Mutational analysis of a minibinder against LptC

The target was the LPS export ABC transporter periplasmic protein LptC from Cytophagales.

Target sequence: MPFVLLVCCVAYIGCREDVDKSQLAFYEGPTRVGFDIVLHHSDSAIVRTKLTAEKQLEFRNGNNEFPDGIVIHFFDKDGVLSTTIRADRGFYEKRTNLYRGEGDVRVHNILKDQKLNSEELFWDPSKKKIYTEKFVTVEEPDRIIRGTGMEADEGFNDYTFTKVTGIIDNAL

Starting binder sequence: QVRELRRAIIDEEFEYEEQVARVVRKGKRKGWSEEETYRILRELYKDYSAEAERLERRLERALQ

Co-folded model of the target and the binder:
Amino acid sequence: MPFVLLVCCVAYIGCREDVDKSQLAFYEGPTRVGFDIVLHHSDSAIVRTKLTAEKQLEFRNGNNEFPDGIVIHFFDKDGVLSTTIRADRGFYEKRTNLYRGEGDVRVHNILKDQKLNSEELFWDPSKKKIYTEKFVTVEEPDRIIRGTGMEADEGFNDYTFTKVTGIIDNAL
Amino acid sequence: QVRELRRAIIDEEFEYEEQVARVVRKGKRKGWSEEETYRILRELYKDYSAEAERLERRLERALQ
């Protein structure tokens, strides 16, 4: 269905080709649409990160959108899957090299069974950090921590809340 | 063909995730040390990575 955008410009400019060229220069829709995509990053010949998405919209400025969901898997130095992130929608901004997950964001450190929930999460692959400024819940086997704002490493081995607003001890 | 290969790569990765979770749960239940659990997880990775690389090479060829 996206080919309709190109047709609209042509129909408008049947009499004035120069105006059509000016309007086409301001086209801001995606330049490419991909399906069932997998992107990976490697470090020292080890795949460290895999990003999967059912749909990827690529834009002229290098930005990407993942409107049908995003999953990111982080692997440790031995290739063991350590952490997963999923969100309802994903965004990549080329200018800042930041990924953003939006809507029902869930992070899971499998080895520690630590789970994070929030409505928004940033991933900075250059600094290898994940963070949010929004409300966040971290669930661990023996406690639940709530707060606003959090920063962690990609493996979710170390994290810091900006403002803790509650701790619930599960006392099991 | 390309879609099938992409789906297969994704399916293999999520199966690996499930296998990792199962091993971690079993290790906790059985009282395994971290070292013993991690040794098993490295073996799972070897199997997963071999299959993932095979599928990715097939995908690369299909995209040429």

All structures were predicted, and each effect was derived by comparing computed interfaces rather than by measurement.

(1) In the K28R variant, predicted recognition of the target was about the same as in the reference (the best design so far, initially the starting binder). K28, on binder helix 1, only grazed target L111, K112 and D113, whereas arginine formed a salt bridge with D113. The new charge pair brought no evident advantage, and the mutation was not kept.

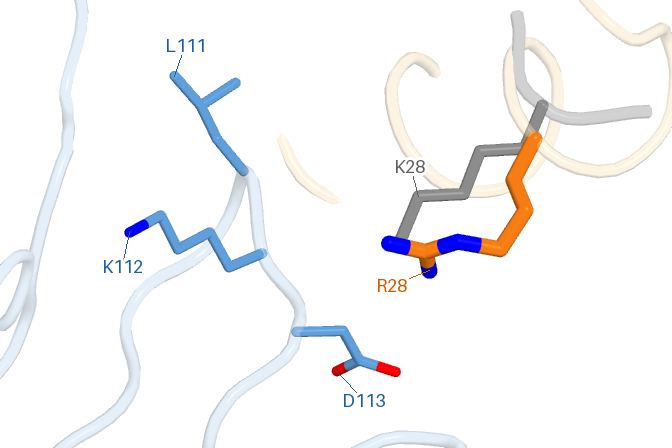
K28R is shown with target L111, K112 and D113, with the old side chain in gray, the new one in orange and target residues in blue. Here and below, any dashes link polar atoms that lie close in one sampled model; a bond that most other predictions lack is treated as absent in the text.

(2) Following Y45K, on helix 2, the complex showed essentially unchanged predicted binding. Tyrosine lay against target loop residue G79, and lysine reached V80 as well. Binder E17 gained a hydrogen bond to target T84, but binder Y16 lost its contacts with target F75 and the G79 backbone, and binder R42 left target D78. These changes may have cancelled out, and the reference was retained.

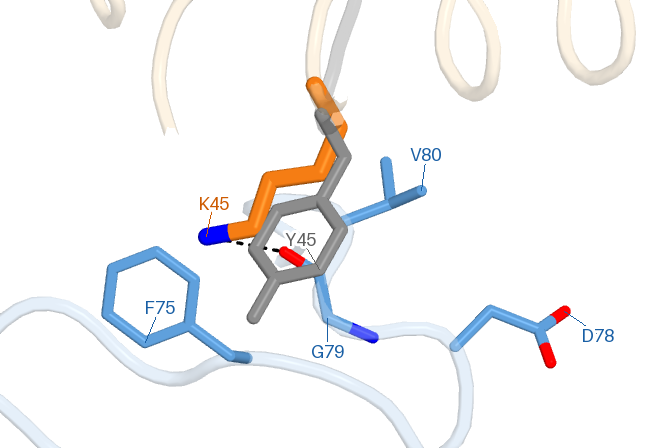
Y45K is shown with target F75, D78, G79 and V80.

(3) The R42L variant roughly matched the reference in predicted binding. At this helix 2 position, arginine rested against target D78, while leucine touched both D78 and V80. The added nonpolar contact was apparently too little to matter here, and R42 stayed.

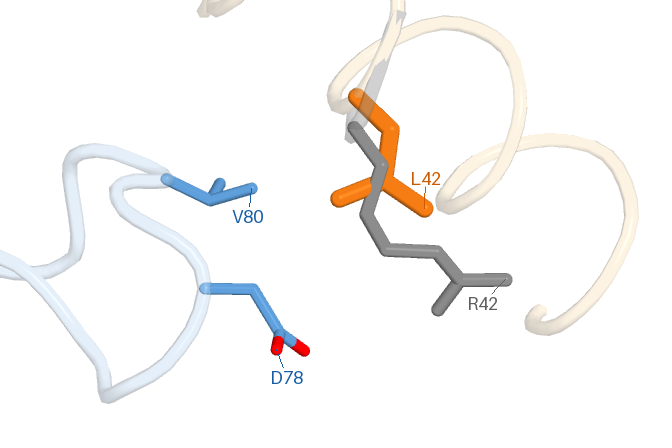
R42L is shown beside target D78 and V80.

(4) The E56L mutation greatly reduced predicted affinity for the target. E56, on helix 2, made only marginal contact with target strand residues H40 and K50. Leucine settled against H40, and binder I9 gained contact with target V38. These contacts did not explain the decline, and the mutation was discarded.

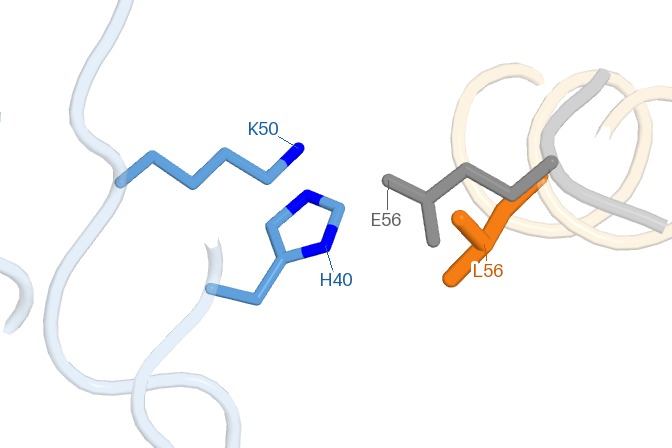
E56L is shown with target H40 and K50.

(5) For the Y38K variant, modelled binding was far weaker than that of the reference. Y38, on helix 2, hydrogen-bonded to target D76 and D78 and lay against D78 and V80. Lysine offered only a salt bridge to D76, although binder Y45 gained contact with target F75. A complementary charge seemingly could not replace a ring and hydroxyl that served both the nonpolar and acidic parts of this loop. Y38 was retained.

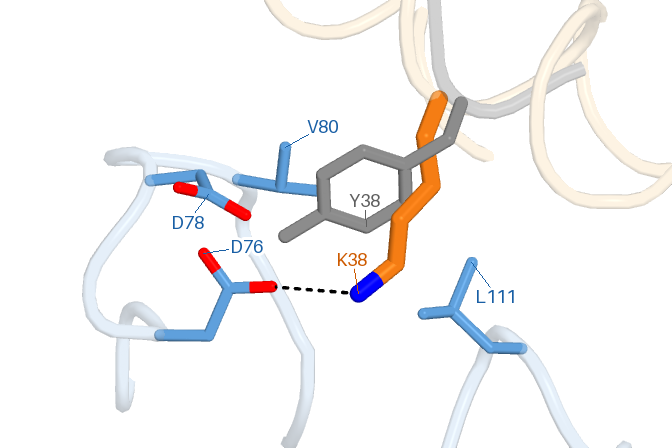
Y38K is shown with target D76, D78, V80 and L111.

(6) In the E13D variant, predicted recognition of the target was better. E13, on helix 1, lay against target K50 and H73 and hydrogen-bonded to the histidine. Aspartate gave up H73 but stayed against K50 and formed a salt bridge with it, while binder R3 gained contact with target D36. Shortening the side chain by one methylene probably placed the carboxylate better for the lysine. This variant became the reference.

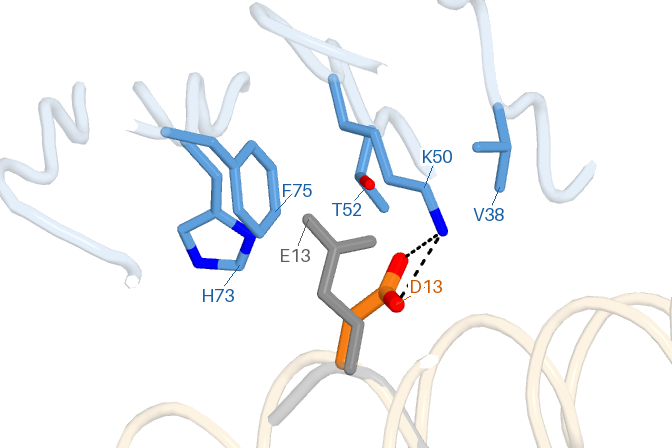
E13D is shown among target V38, K50, T52, H73 and F75.

(7) Following I10V, the complex showed severely impaired predicted binding. I10, on helix 1, spanned target D36, V38 and T52, whereas valine reached only T52. Binder R3 also ceased to pack against target D36. The extra carbon of isoleucine appeared necessary to cover this patch, and I10 was kept.

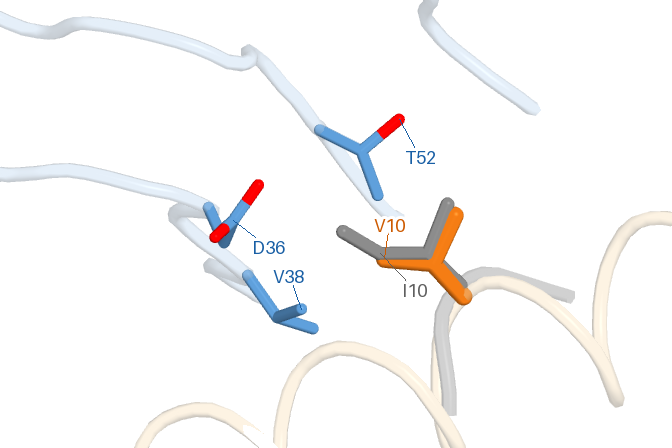
I10V is shown with target D36, V38 and T52.

(8) The Y38Q variant underperformed the reference in predicted binding. Glutamine lost the tyrosine's hydrogen bonds to target D76 and D78 and merely brushed V80 and L111. Binder E17 gained a hydrogen bond to target T84, while binder V20 lost contact with target I110. As with lysine, a flexible polar chain seemed a poor substitute for the ring, and the mutation was dropped.

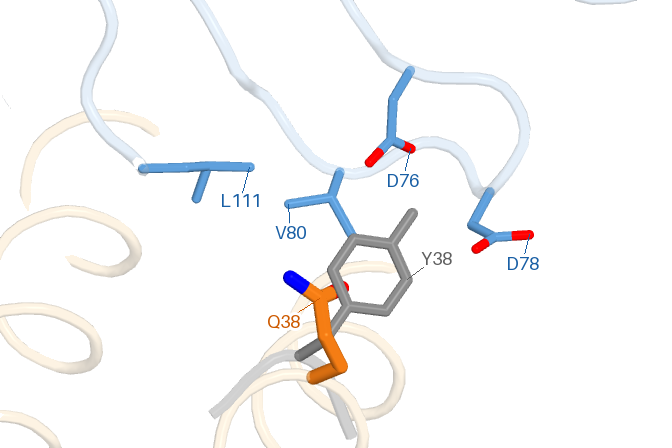
Y38Q is shown beside target D76, D78, V80 and L111.

(9) The F14I mutation sharply reduced predicted affinity. F14, on helix 1, rested on target strand residues V71 and H73, but isoleucine made no persistent contact with the target. Hydrophobicity alone was apparently insufficient without the reach and flat face of the aromatic ring. F14 was retained.

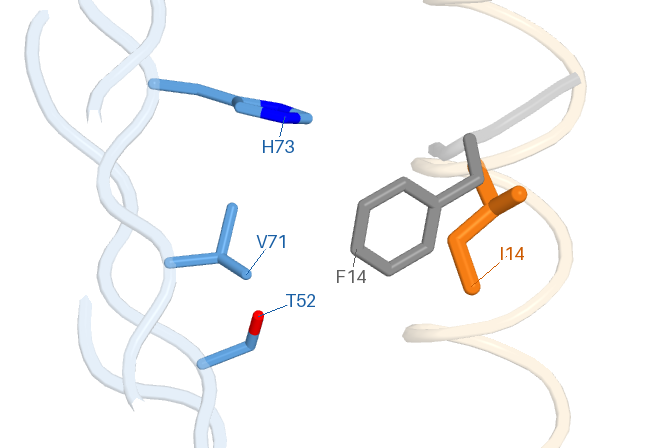
F14I is shown with target T52, V71 and H73.

(10) For the R3E variant, computed binding was weaker than that of the reference. R3, near the start of helix 1, lay against target F35 and D36 and formed a salt bridge with the latter. Glutamate had no lasting target contact, and the binder adopted a different pose. Repulsion from target D36 was a plausible cause, and the charge reversal was not kept.

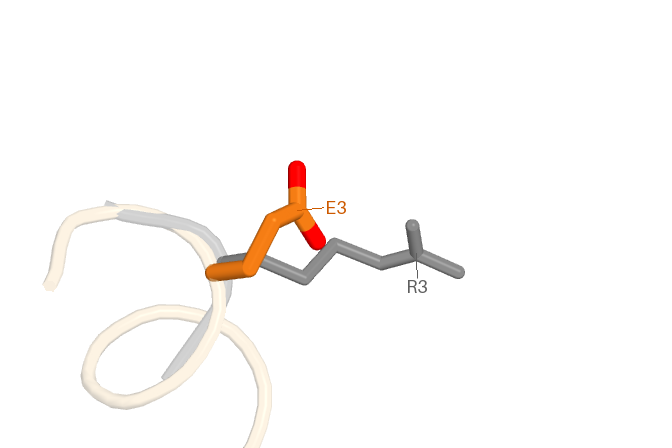
R3E is shown with the old binder superimposed on the new pose.

(11) In the Y45K variant, now made with binder D13 present, predicted recognition of the target was better. Tyrosine had rested on target D78 and G79; lysine hydrogen-bonded to the D78 backbone and lay along G79 and V80. Binder T37 gained contact with target L111, while binder Y16 lost its hydrogen bond to the target G79 backbone. The bond from lysine to the backbone, absent when the same mutation was neutral in variant 2, may have made the difference. This variant became the reference.

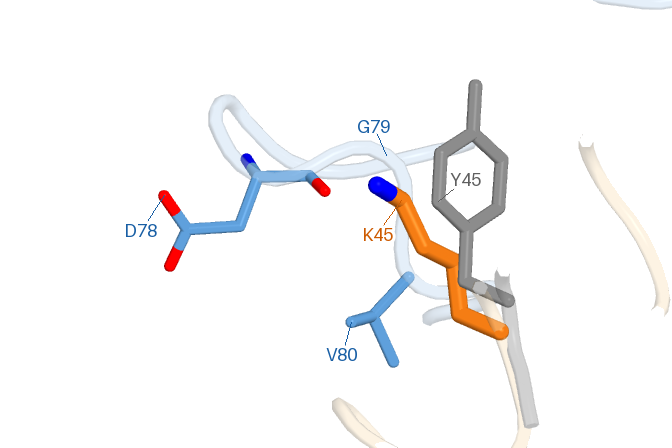
Y45K is shown beside target D78, G79 and V80.

(12) Following E34K, the complex showed impaired predicted binding. E34, on helix 2, only skimmed target L111 and K112, and lysine remained in marginal contact with K112. Binder F14, Y16 and V24 lost their contacts with target H73, F75 and I110, respectively. A positive charge near target K112 may have unsettled the wider interface, and E34 was kept.

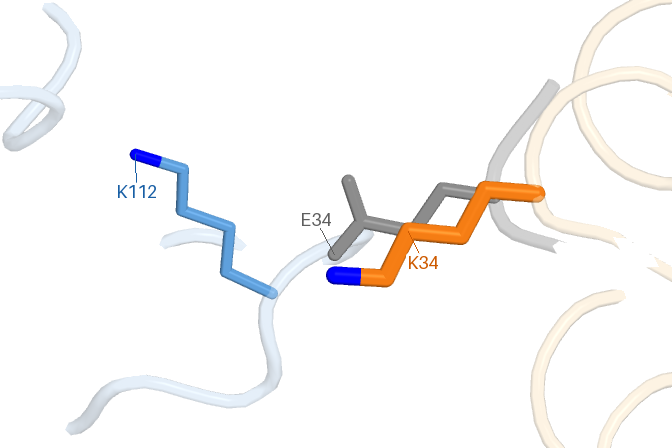
E34K is shown with target K112.

(13) The Y38R variant fell far short of the reference in predicted binding. Arginine formed salt bridges with target D76 and D78 in place of the tyrosine's hydrogen bonds, but gave up its packing against V80 and L111. Binder F14, Y16 and T37 also lost contact with target H73, F75 and L111, respectively. Together with the lysine and glutamine variants, this suggested that the fit of the ring mattered more than charge pairing. Y38 again stayed.

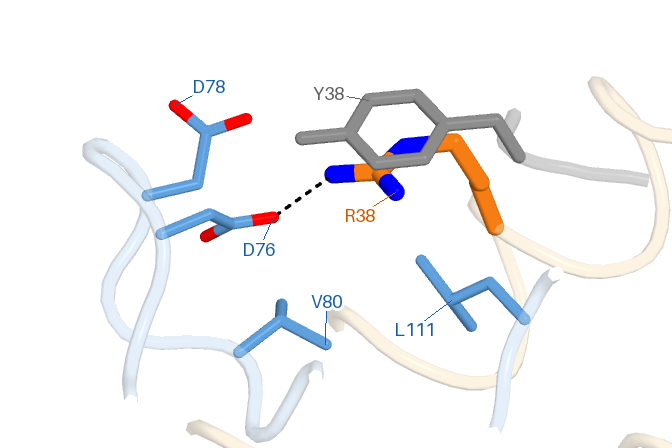
Y38R is shown among target D76, D78, V80 and L111.

(14) The A21K and R42L mutations together enhanced predicted affinity. On helix 1, A21 had scarcely reached target I110, whereas lysine packed against it, presumably through its aliphatic stem. On helix 2, leucine turned the glancing contacts of R42 with target D78 and V80 into close packing. R42L alone had been neutral in an earlier background, but neither mutation was isolated in this one, so the gain was assigned only to the pair. Both were carried forward in the new reference.

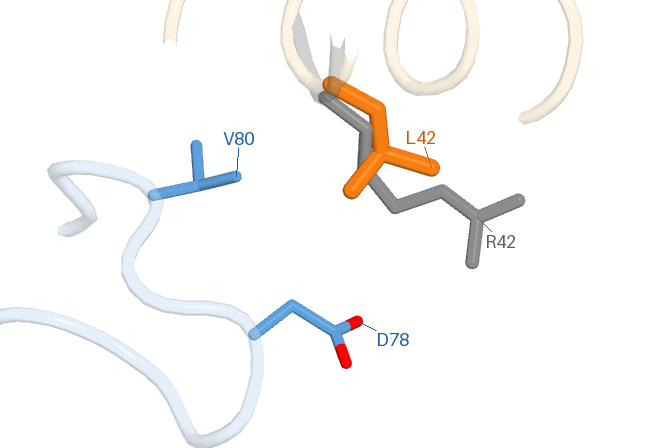
R42L is shown with target D78 and V80.

(15) For the Y16M variant, modelled binding was much weaker than that of the reference. Y16, on helix 1, lay against target F75 and L81 and hydrogen-bonded to the L81 backbone. Methionine held no stable target contact, and the binder docked differently. A flexible nonpolar chain, lacking both ring and hydroxyl, probably could not anchor this site. Y16 was retained.

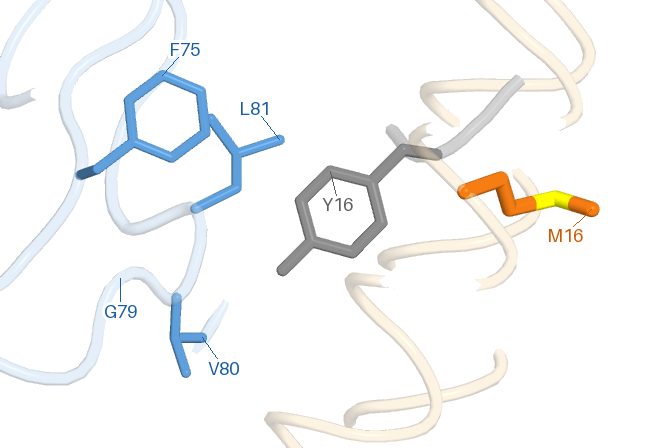
Y16M is shown with target F75, G79, V80 and L81.

(16) In the variant carrying E34T and K45L, both on helix 2, predicted recognition of the target was poorer. E34 had lightly touched target L111 and K112, while K45 had hydrogen-bonded to the target D78 backbone and rested on G79 and V80. Neither replacement engaged the target consistently, and the pose changed. The leucine side chain could not donate that hydrogen bond, but its effect was not separable from that of the threonine. Neither mutation was kept.

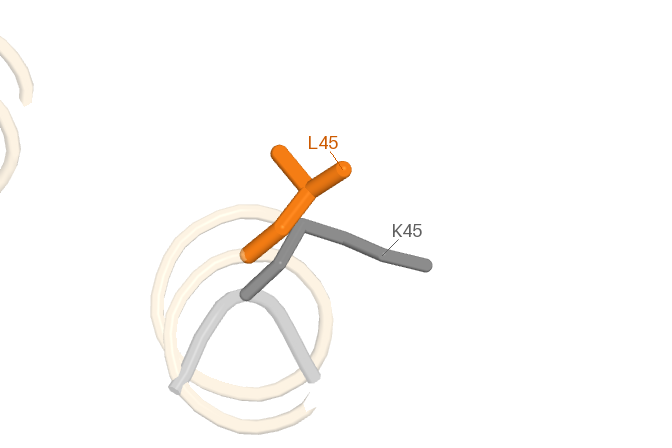
K45L is shown with the old binder overlaid on the new pose.

(17) Following Y16K, the complex showed impaired predicted binding. The tyrosine's contacts with target F75 and L81 disappeared, lysine found no lasting partner, and the binder again sat differently. Although lysine could donate hydrogen bonds, it presumably lacked the shape needed for this nonpolar surface. The reference was unchanged.

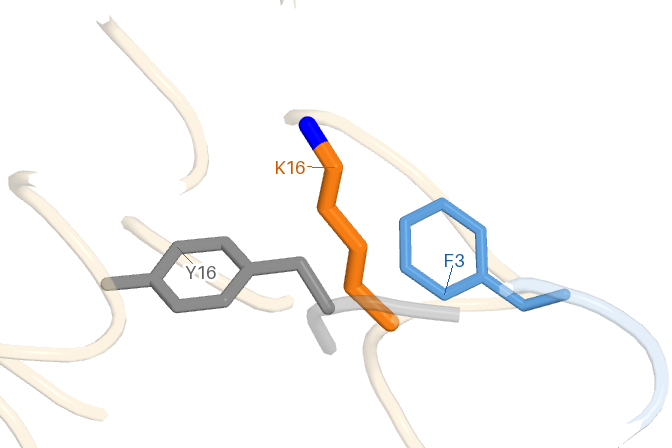
Y16K is shown with target F3, with the old binder superimposed on the new pose.

(18) The E56L variant, remade from the current reference, approximately matched it in predicted binding. Glutamate had grazed target H40, whereas leucine lay against H40 and K50. Binder R6 gained contact with target V38, and binder K21 lost contact with target I110. The contrast with the large decline in variant 4 suggested that the effect depended on the surrounding sequence. The mutation was not adopted.

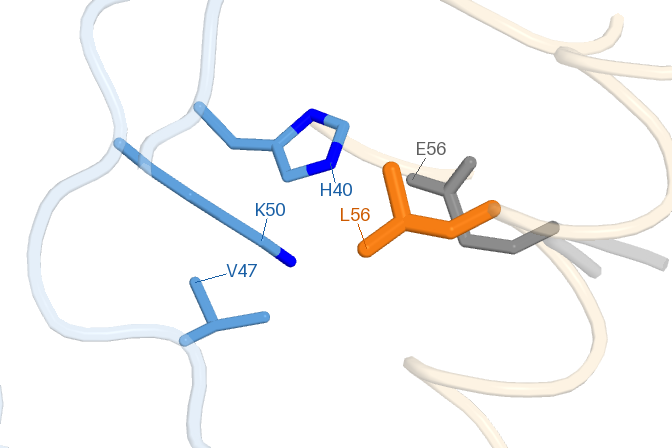
E56L is shown beside target H40, V47 and K50.

(19) The Y16H mutation greatly reduced predicted affinity. Histidine preserved neither the packing against target F75 and L81 nor the hydrogen bond to the L81 backbone, and the binder took up another pose. Its smaller, more polar ring apparently could not stand in for tyrosine, whose combination of size and hydroxyl was also missing from methionine and lysine. Y16 was kept.

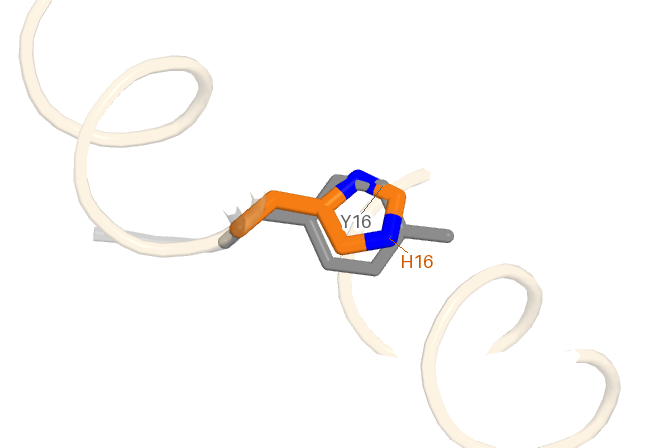
Y16H is shown with the old binder overlaid on the new pose.

The best design overall was variant 14, which carried E13D, A21K, R42L and Y45K. Its predicted binding was far better than that of the starting binder, and its interface was modelled with confidence.

Final binder sequence: QVRELRRAIIDEDFEYEEQVKRVVRKGKRKGWSEEETYRILLELKKDYSAEAERLERRLERALQ

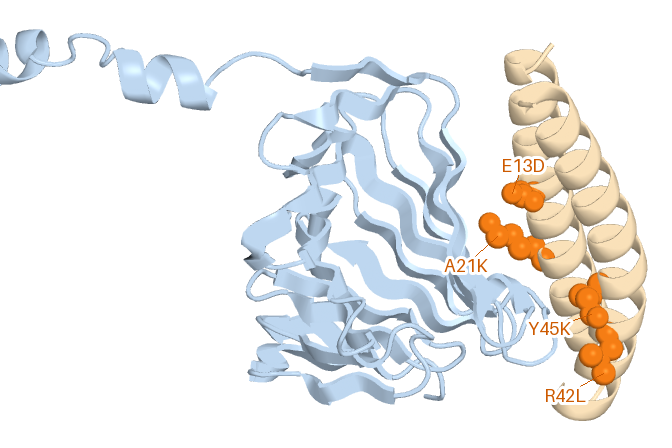
The whole final complex is shown with the target in pale blue, the binder in pale orange and the side chains that differ from the start as orange spheres.

On helix 1, the predictions favored large, well-fitted side chains: isoleucine at 10 against target D36, V38 and T52, phenylalanine at 14 against target V71 and H73, and tyrosine at 16 against target F75 and L81. They also favored complementary charges, with arginine at 3 for target D36 and the shorter acid, aspartate, at 13 for target K50. On helix 2, the target loop from D76 to V80 was best served by side chains that both packed and donated hydrogen bonds, namely tyrosine at 38 and, with binder D13 present, lysine at 45. Lysine at 21 and leucine at 42 were favored as a pair, adding packing against target I110, D78 and V80. Binder R7, E17, V20, V24, T37, L41 and Y48 also formed part of the modelled interface but were not varied, while position 28 accepted lysine or arginine opposite target D113.

The predictions disfavored shortening binder I10, replacing its aromatic residues at 14, 16 or 38, and reversing the charges at 3 or 34 to match those of nearby target residues. At position 38 in particular, new salt bridges did not make up for the loss of a well-packed tyrosine.